Biochemist: The starting design is this nanobody: EVQLVESGGGLVQPGGSLRLSCAASGSIINVLLVAWYRQAPGKGRELVAGITRHGYTVYADSVKGRFTISRDNAKNTLYLQMNSLRPEDTAVYYCAFFFLLSGSGPLYVYWGQGTLVTVSS

Its target is a DUF4367 domain-containing protein from Araneus ventricosus: MDISIEKLNANNYSTWKEDDKVVLREKGSWRIITEEEKVPNKLSGIEGEEVRTYQKLLKDYNLRKDRAYSVIYLSSEKEYRLLIAGIEDPVKAWKILEDVM

Predicted complex (target, then binder):
């Protein structure tokens, strides 16, 4: 089942925002956008399997953060991609769009 | 038509400071974002710092705490104060003004010609 949303343009920010939020939640990325989910902390003194667990959490976090940026970028019309081009941080990208739209 | 003119680039040693200016030579209405971008040789343009129309300031992580963007609306001028410069800050710096021709019209951007910043011993 495909999720299809209209790309961000001059006239649809309110609808686009809600649709993109749904996609970001489906990707497990929305709480990264809101900064409710923070980057995993490495606890001091950990070794062995605990280090591997931390590394897996960090890798997963970074993957979902990259996916969040990709969702925002690819769901935007070409002209609106210019507002966030050169930023690879989805939190900053989201805030720019929220403030300018 | 509006022209953007950057100035303030130059050669500076690591740890030094520069202040870039971007003067707009006309009136631009419906400005959404004013920003500084940079482009190092062989790389794409990246956002360095920006101010949105409602005052949100954004910085690339690589410059946060070292660079400060500011705007003087009376002089129609955008500034970038660059402190603690590093060799990796070497790039051509461009200012950009993003705007709508009308309240619901297409998005446009004016780019400056660029000013070179070289950070080297």
């Amino acid at each position: 089942m495909d999720i299809s949303i209209e790309k961000l343009n001059a006239n649809n920010y309110s609808t686009w925002k809600e649709d993109d939020k749904v996609v970001l939640r489906e990707k497990g990325s929305w709480r990264i956008i809101t900064e409710e989910e923070k980057v995993p902390n490495k606890l001091s003194g950990i070794e062995g399997e605990e280090v591997r667990t931390y590394q897996k959490l960090l890798k997963d976090y970074n993957l979902r953060k990259d996916r969040a940026y990709s969702v925002i970028y690819l769901s935007s019309e070409k002209e609106y991609r210019l507002l966030i081009a050169g930023i690879e941080d989805p939190v900053k990208a989201w805030k720019i769009l929220e403030d300018v739209m | 038509e509006v022209q953007l003119v950057e100035s303030g680039g130059g050669l500076v040693q690591p740890g030094g400071s520069l202040r870039l200016s971007c003067a707009a030579s006309g009136s631009i209405i419906n400005v959404l974002l004013v920003a500084w971008y940079r482009q190092a040789p062989g790389k794409g343009r990246e956002l360095v710092a920006g101010i949105t129309r409602h005052g949100y300031t954004v910085y690339a992580d690589s410059v946060k705490g070292r660079f400060t963007i500011s705007r003087d609306n009376a002089k129609n001028t955008l500034y970038l104060q660059m402190n603690s410069l590093r060799p990796e800050d070497t790039a051509v710096y461009y200012c950009a003004f993003f705007f709508l021709l009308s309240g619901s019209g297409p998005l446009y951007v004016y780019w400056g010609q660029g000013t070179l910043v070289t950070v080297s011993s």

How does the nanobody sit?

Structural biologist: All structures and binding outcomes here are computed rather than measured. Numbering is sequential along each chain. CDR2 lies against the target helix bearing I96, D99 and V100, CDR3 covers target E79, Y80, L82 and L83, and CDR1 reaches both patches.

Biochemist: What would you expect Y56H, S104L and L107F to do to binding?

Structural biologist: Y56 rests on target K95, I96 and D99, S104 grazes target A10 and N11, and L107 covers target E79, Y80 and L83. They probably weaken it. No reliable pose emerges, so the cause is unclear.

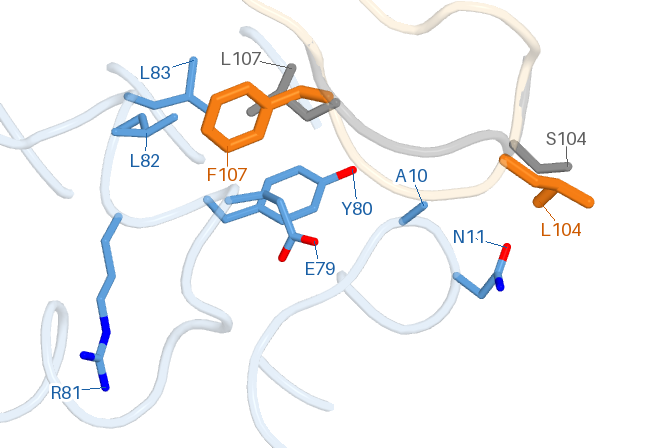
L107F and S104L overlaid on the earlier pose near target A10, E79 and Y80, with old side chains gray, new ones orange and target residues blue. These views use one predicted model apiece and draw its polar contacts as dashes; the description keeps to bonds found in a majority of the models.

Biochemist: Is the V58A, V109A mutant predicted to bind worse?

Structural biologist: V58 touches target K92 and I96, and V109 brushes target L82. No, about equally. A58 keeps target I96 and A109 has no steady partner, suggesting the lost contacts matter little.

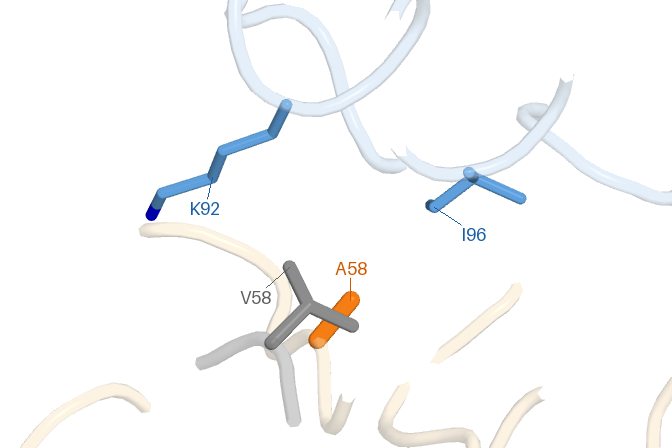
V58A beside target K92 and I96.

Biochemist: Can I order H54G, V58Y and L100R and expect to keep binding?

Structural biologist: H54 hydrogen-bonds to target D99, V58 meets target K92 and I96, and L100 grazes target Y80. Yes, predicted binding holds steady, leaving the baseline unchanged. Y58 reaches target I87, perhaps offsetting a lost salt bridge between binder D61 and target K92.

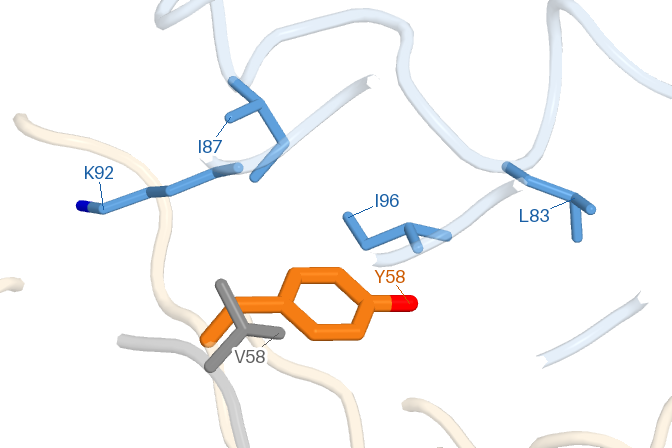
V58Y among target I87, K92 and I96.

Biochemist: Assess whether F98I, L107P and V109Q damage predicted binding.

Structural biologist: F98 contacts target L82 and L83, L107 target E79, Y80 and L83, and V109 just reaches target L82. They don't; predicted binding improves, making this the baseline. Q109 settles against target L82, binder L32 gains target L83, and binder P106 gains target E79. Proline may stiffen the loop helpfully, though no substitution is isolated.

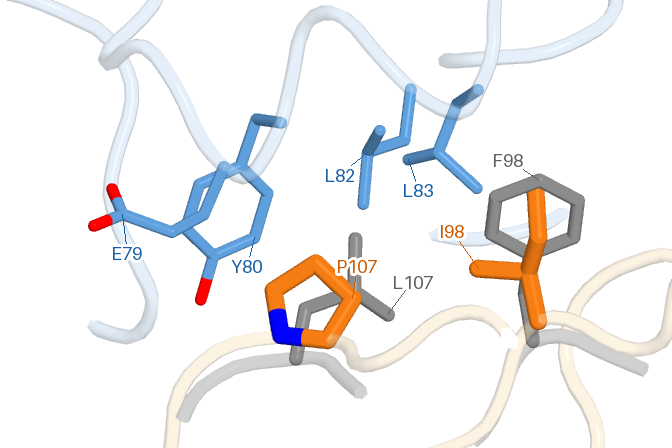
L107P and F98I against target E79, Y80, L82 and L83.

Biochemist: What should H54G and P106K do to binding?

Structural biologist: H54 hydrogen-bonds to target D99, and P106 leans on target E79. They are expected to strengthen it, and both join the baseline. G54 keeps a backbone bond to target D99, K106 forms a salt bridge with target E79, and binder G105's backbone bonds to target Y80. Charge pairing plausibly helps, since H54G also appears in a neutral mutant.

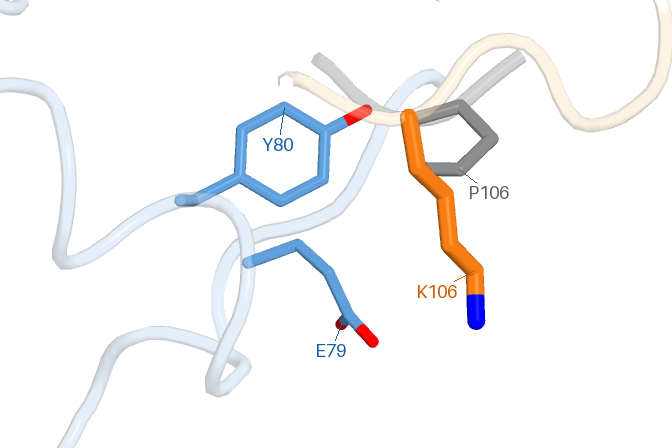
P106K beside target E79 and Y80.

Biochemist: Is the L33Q, V58F, G103V mutant expected to bind worse?

Structural biologist: L33 skims target L83, V58 touches target I87, K92 and I96, and G103 has no steady partner. No, it is predicted to bind better and becomes the baseline. Q33 hydrogen-bonds to target L83's backbone, F58 covers target I87 and I96, and binder G55's backbone bonds to target D99. V103 stays free, so the new bonds and the ring's hydrophobic fit are likelier causes.

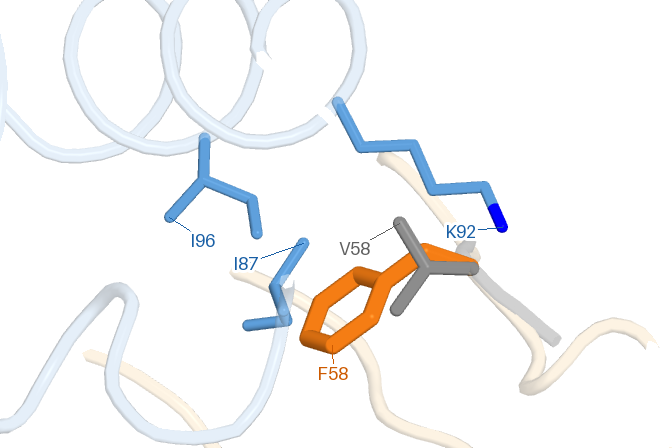
V58F among target I87, K92 and I96.

Biochemist: Can I order L100Q with P107G without risking binding?

Structural biologist: L100 grazes target Y80, while P107 sits on target E79 and Y80. No, predicted binding drops. Q100 hydrogen-bonds to target Y80, but G107 makes only faint contact and may loosen the loop.

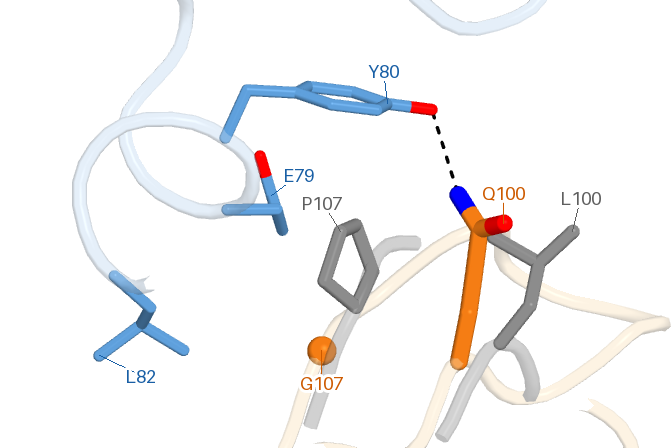
P107G and L100Q near target E79, Y80 and L82.

Biochemist: Assess whether T52I, R53V and Y56S harm binding.

Structural biologist: T52 hydrogen-bonds to target D99, R53 to target V100's backbone, and Y56 lines the same helix. They do; modelled binding suffers badly. There is no dependable pose, though these side chains could not make the same bonds.

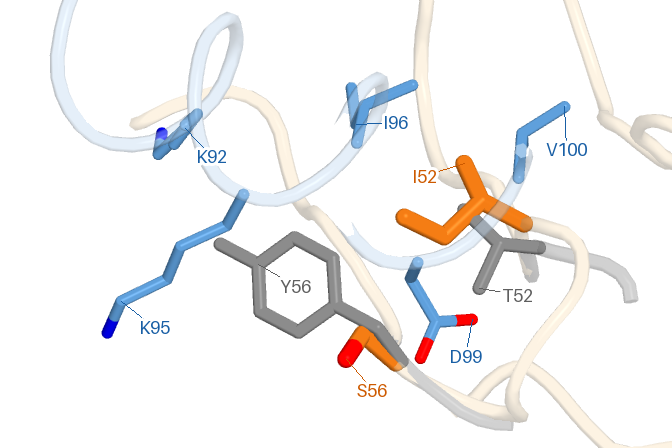
T52I and Y56S overlaid on the earlier pose near target K95, I96, D99 and V100.

Biochemist: What do you expect from Y56G with F58Y?

Structural biologist: Y56 spans target K95, I96 and D99, and F58 covers target I87 and I96. I expect much weaker binding. Y58 keeps its partners, but G56 hardly reaches target D99, and binder G54 and G55 lose their bonds to it. The ring at 56 may brace that turn.

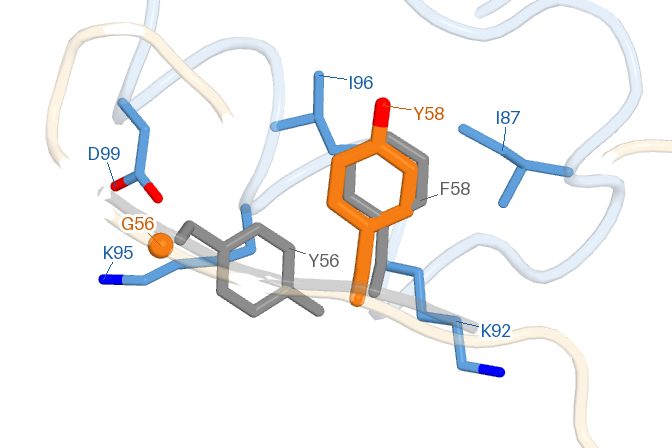
F58Y and Y56G beside target I87, K95, I96 and D99.

Biochemist: Will the T52P, Y56D, Y59S mutant bind worse?

Structural biologist: T52 and Y56 both contact target I96 and D99, and Y59's backbone bonds to target K92. Yes, far worse in the prediction. S59 keeps its bond, but binder positions 52, 54 and 55 lose theirs to target D99. Proline may distort the loop, and aspartate may repel that carboxylate.

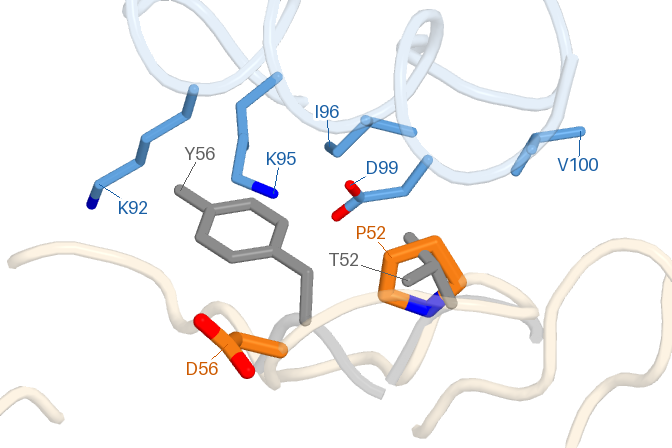
T52P and Y56D facing target K95, I96, D99 and V100.

Biochemist: Can I order R53Y, F58H and K106R without losing binding?

Structural biologist: R53 bonds to target V100, F58 covers target I87 and I96, and K106 pairs with target E79. No, predicted binding falls sharply. R106 bridges target E77 and E79, but Y53 loses target V100, and the more polar H58 probably suits the isoleucines less.

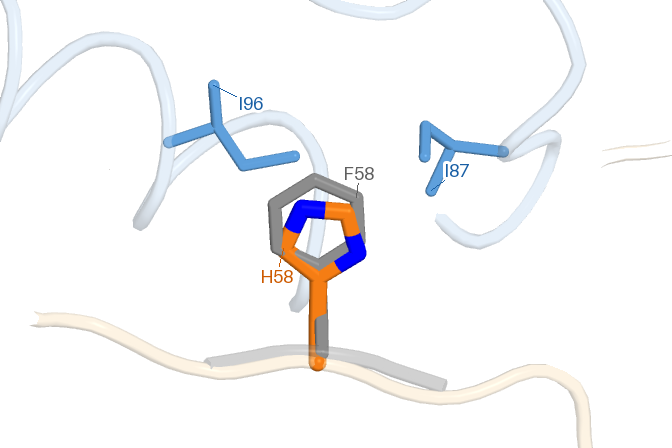
F58H against target I87 and I96.

Biochemist: Assess whether G54A, K106H and Q109F damage binding.

Structural biologist: G54 bonds to target D99, K106 pairs with target E79, and Q109 now only brushes target L82. They do; computed binding suffers greatly. F109 rests on target L82, but that hydrogen bond and salt bridge vanish, as does binder Q33's hold on target L83. Those losses apparently outweigh the added packing.

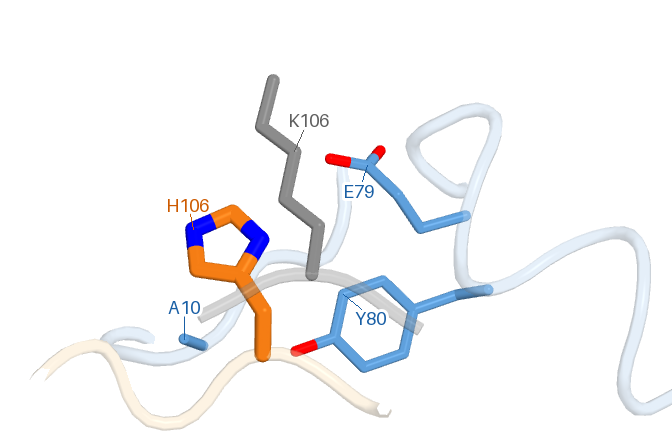
K106H near target A10, E79 and Y80.

Biochemist: What would L32Q, Y59T and K106N do to binding?

Structural biologist: L32 spans target L83 and V100, Y59 bonds to target K92, and K106 pairs with target E79. They are predicted to weaken it. T59 keeps its backbone bond, but Q32 loses target L83 and neutral N106 cannot form the salt bridge; either could be responsible.

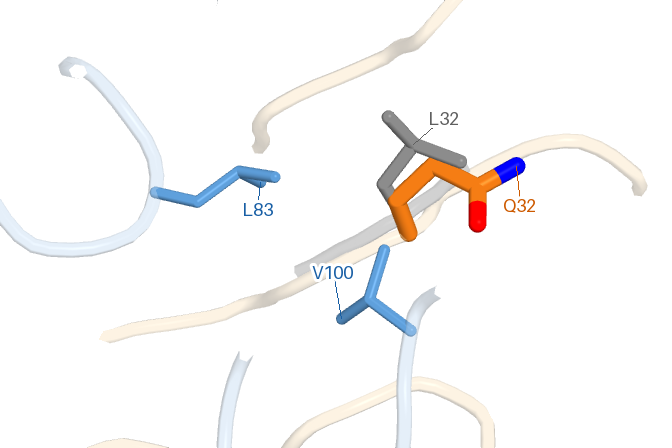
L32Q beside target L83 and V100.

Biochemist: Is the G55R, L100F mutant going to bind worse?

Structural biologist: G55's backbone bonds to target D99, and L100 grazes target Y80. Yes, worse as modelled. F100 still only grazes, while R55 loses the bond, perhaps because the turn needs glycine's flexibility.

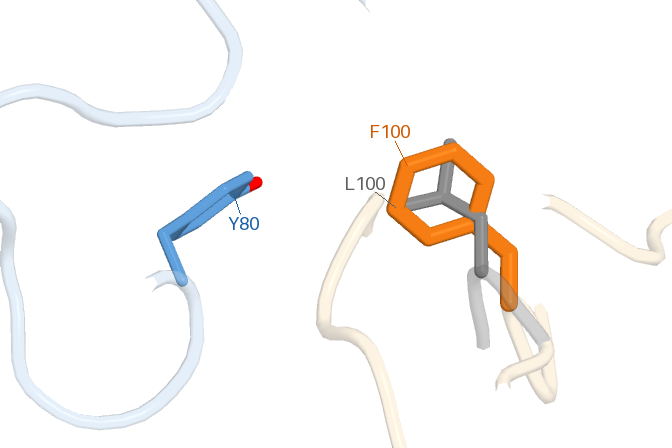
L100F near target Y80.

Biochemist: Can I order T52V with F58K and keep binding?

Structural biologist: T52 touches target I96, D99 and V100, and F58 target I87 and I96. No, expect a steep drop. V52 retains only target I96, K58 leaves that residue and bonds to target A85's backbone, and binder R53 releases target V100. Both the missing hydroxyl and the missing ring may matter.

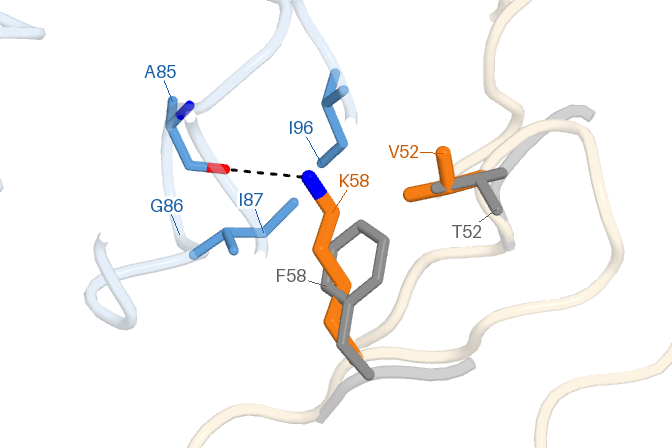
F58K and T52V near target A85, I87 and I96, with the old binder overlaid on the new pose.

Biochemist: Assess whether T52F and Y59Q hurt binding.

Structural biologist: T52 bonds to target D99, and Y59 to target K92. They do; predicted binding suffers heavily. F52 meets target I87 and I96, Q59 disengages, and binder G54 and G55 lose their bonds to target D99. The bulky ring may displace the turn.

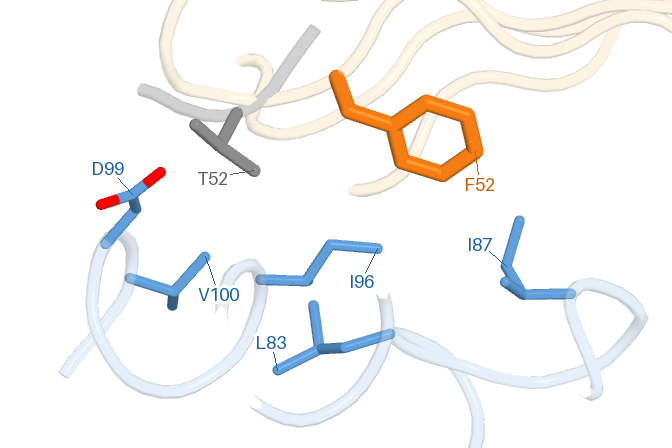
T52F among target I87, I96, D99 and V100.

Biochemist: What effect do you expect from L32F with F58Y?

Structural biologist: L32 touches target L83 and V100, and F58 target I87 and I96. I expect weaker binding. Both replacements keep the same partners, so the contacts don't explain it.

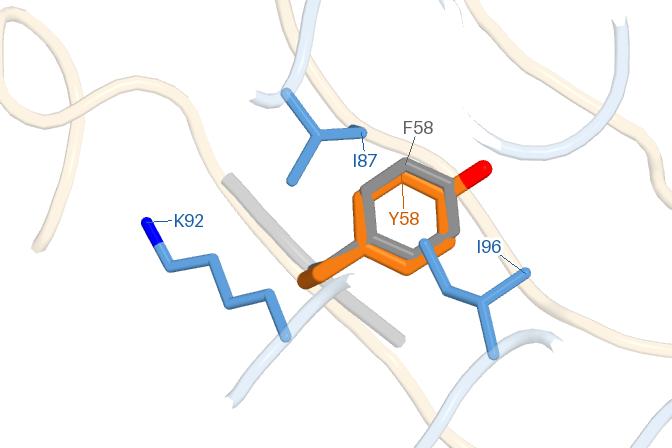
F58Y beside target I87, K92 and I96.

Biochemist: Will the T52I, G54S mutant bind worse?

Structural biologist: T52 and G54 both hydrogen-bond to target D99. Yes, it is predicted to. I52 preserves the packing and S54 bonds to target D99, but binder positions 52 and 55 lose their bonds there, suggesting packing alone is insufficient.

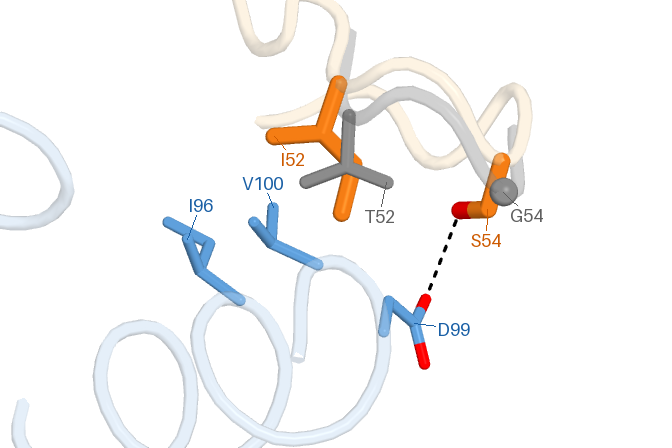
T52I and G54S against target I96, D99 and V100.

Biochemist: Which design comes out best?

Structural biologist: The baseline carrying L33Q, H54G, V58F, F98I, G103V, P106K, L107P and V109Q: EVQLVESGGGLVQPGGSLRLSCAASGSIINVLQVAWYRQAPGKGRELVAGITRGGYTFYADSVKGRFTISRDNAKNTLYLQMNSLRPEDTAVYYCAFIFLLSVSGKPYQYWGQGTLVTVSS

It is predicted to bind far better than the start, with moderate confidence in its interface.

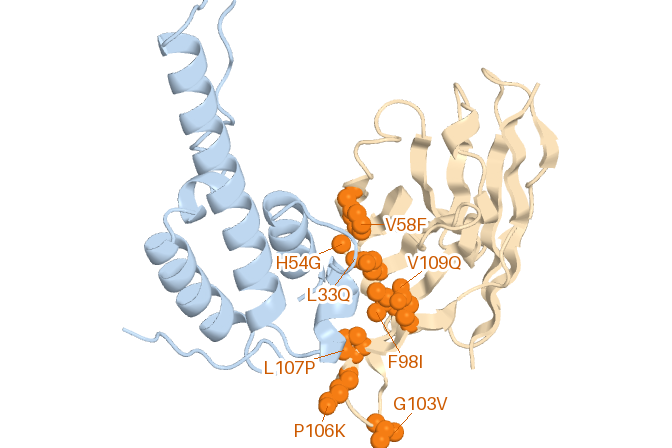
The final complex, with the target pale blue, the binder pale orange and side chains that differ from the start as orange spheres.

Biochemist: What does this target want from a binder?

Structural biologist: The predictions favor a CDR2 turn that surrounds target D99 with hydrogen bonds, from T52's small hydroxyl side chain and the backbones of G54 and G55. Beside it, aromatic Y56 lines the helix and R53 bonds to target V100. They favor hydrophobic cover, with F58 on target I87 and I96, and binder L32 and I98 on target L83, whose backbone takes a bond from binder Q33. In CDR3, they favor positive K106 opposite target E79, next to rigid P107.

They disfavor replacing binder T52 or Y56, enlarging the turn's glycines, putting histidine or lysine at 58, or removing the charge at 106. Every mutant combines substitutions, so each single-position preference remains an inference.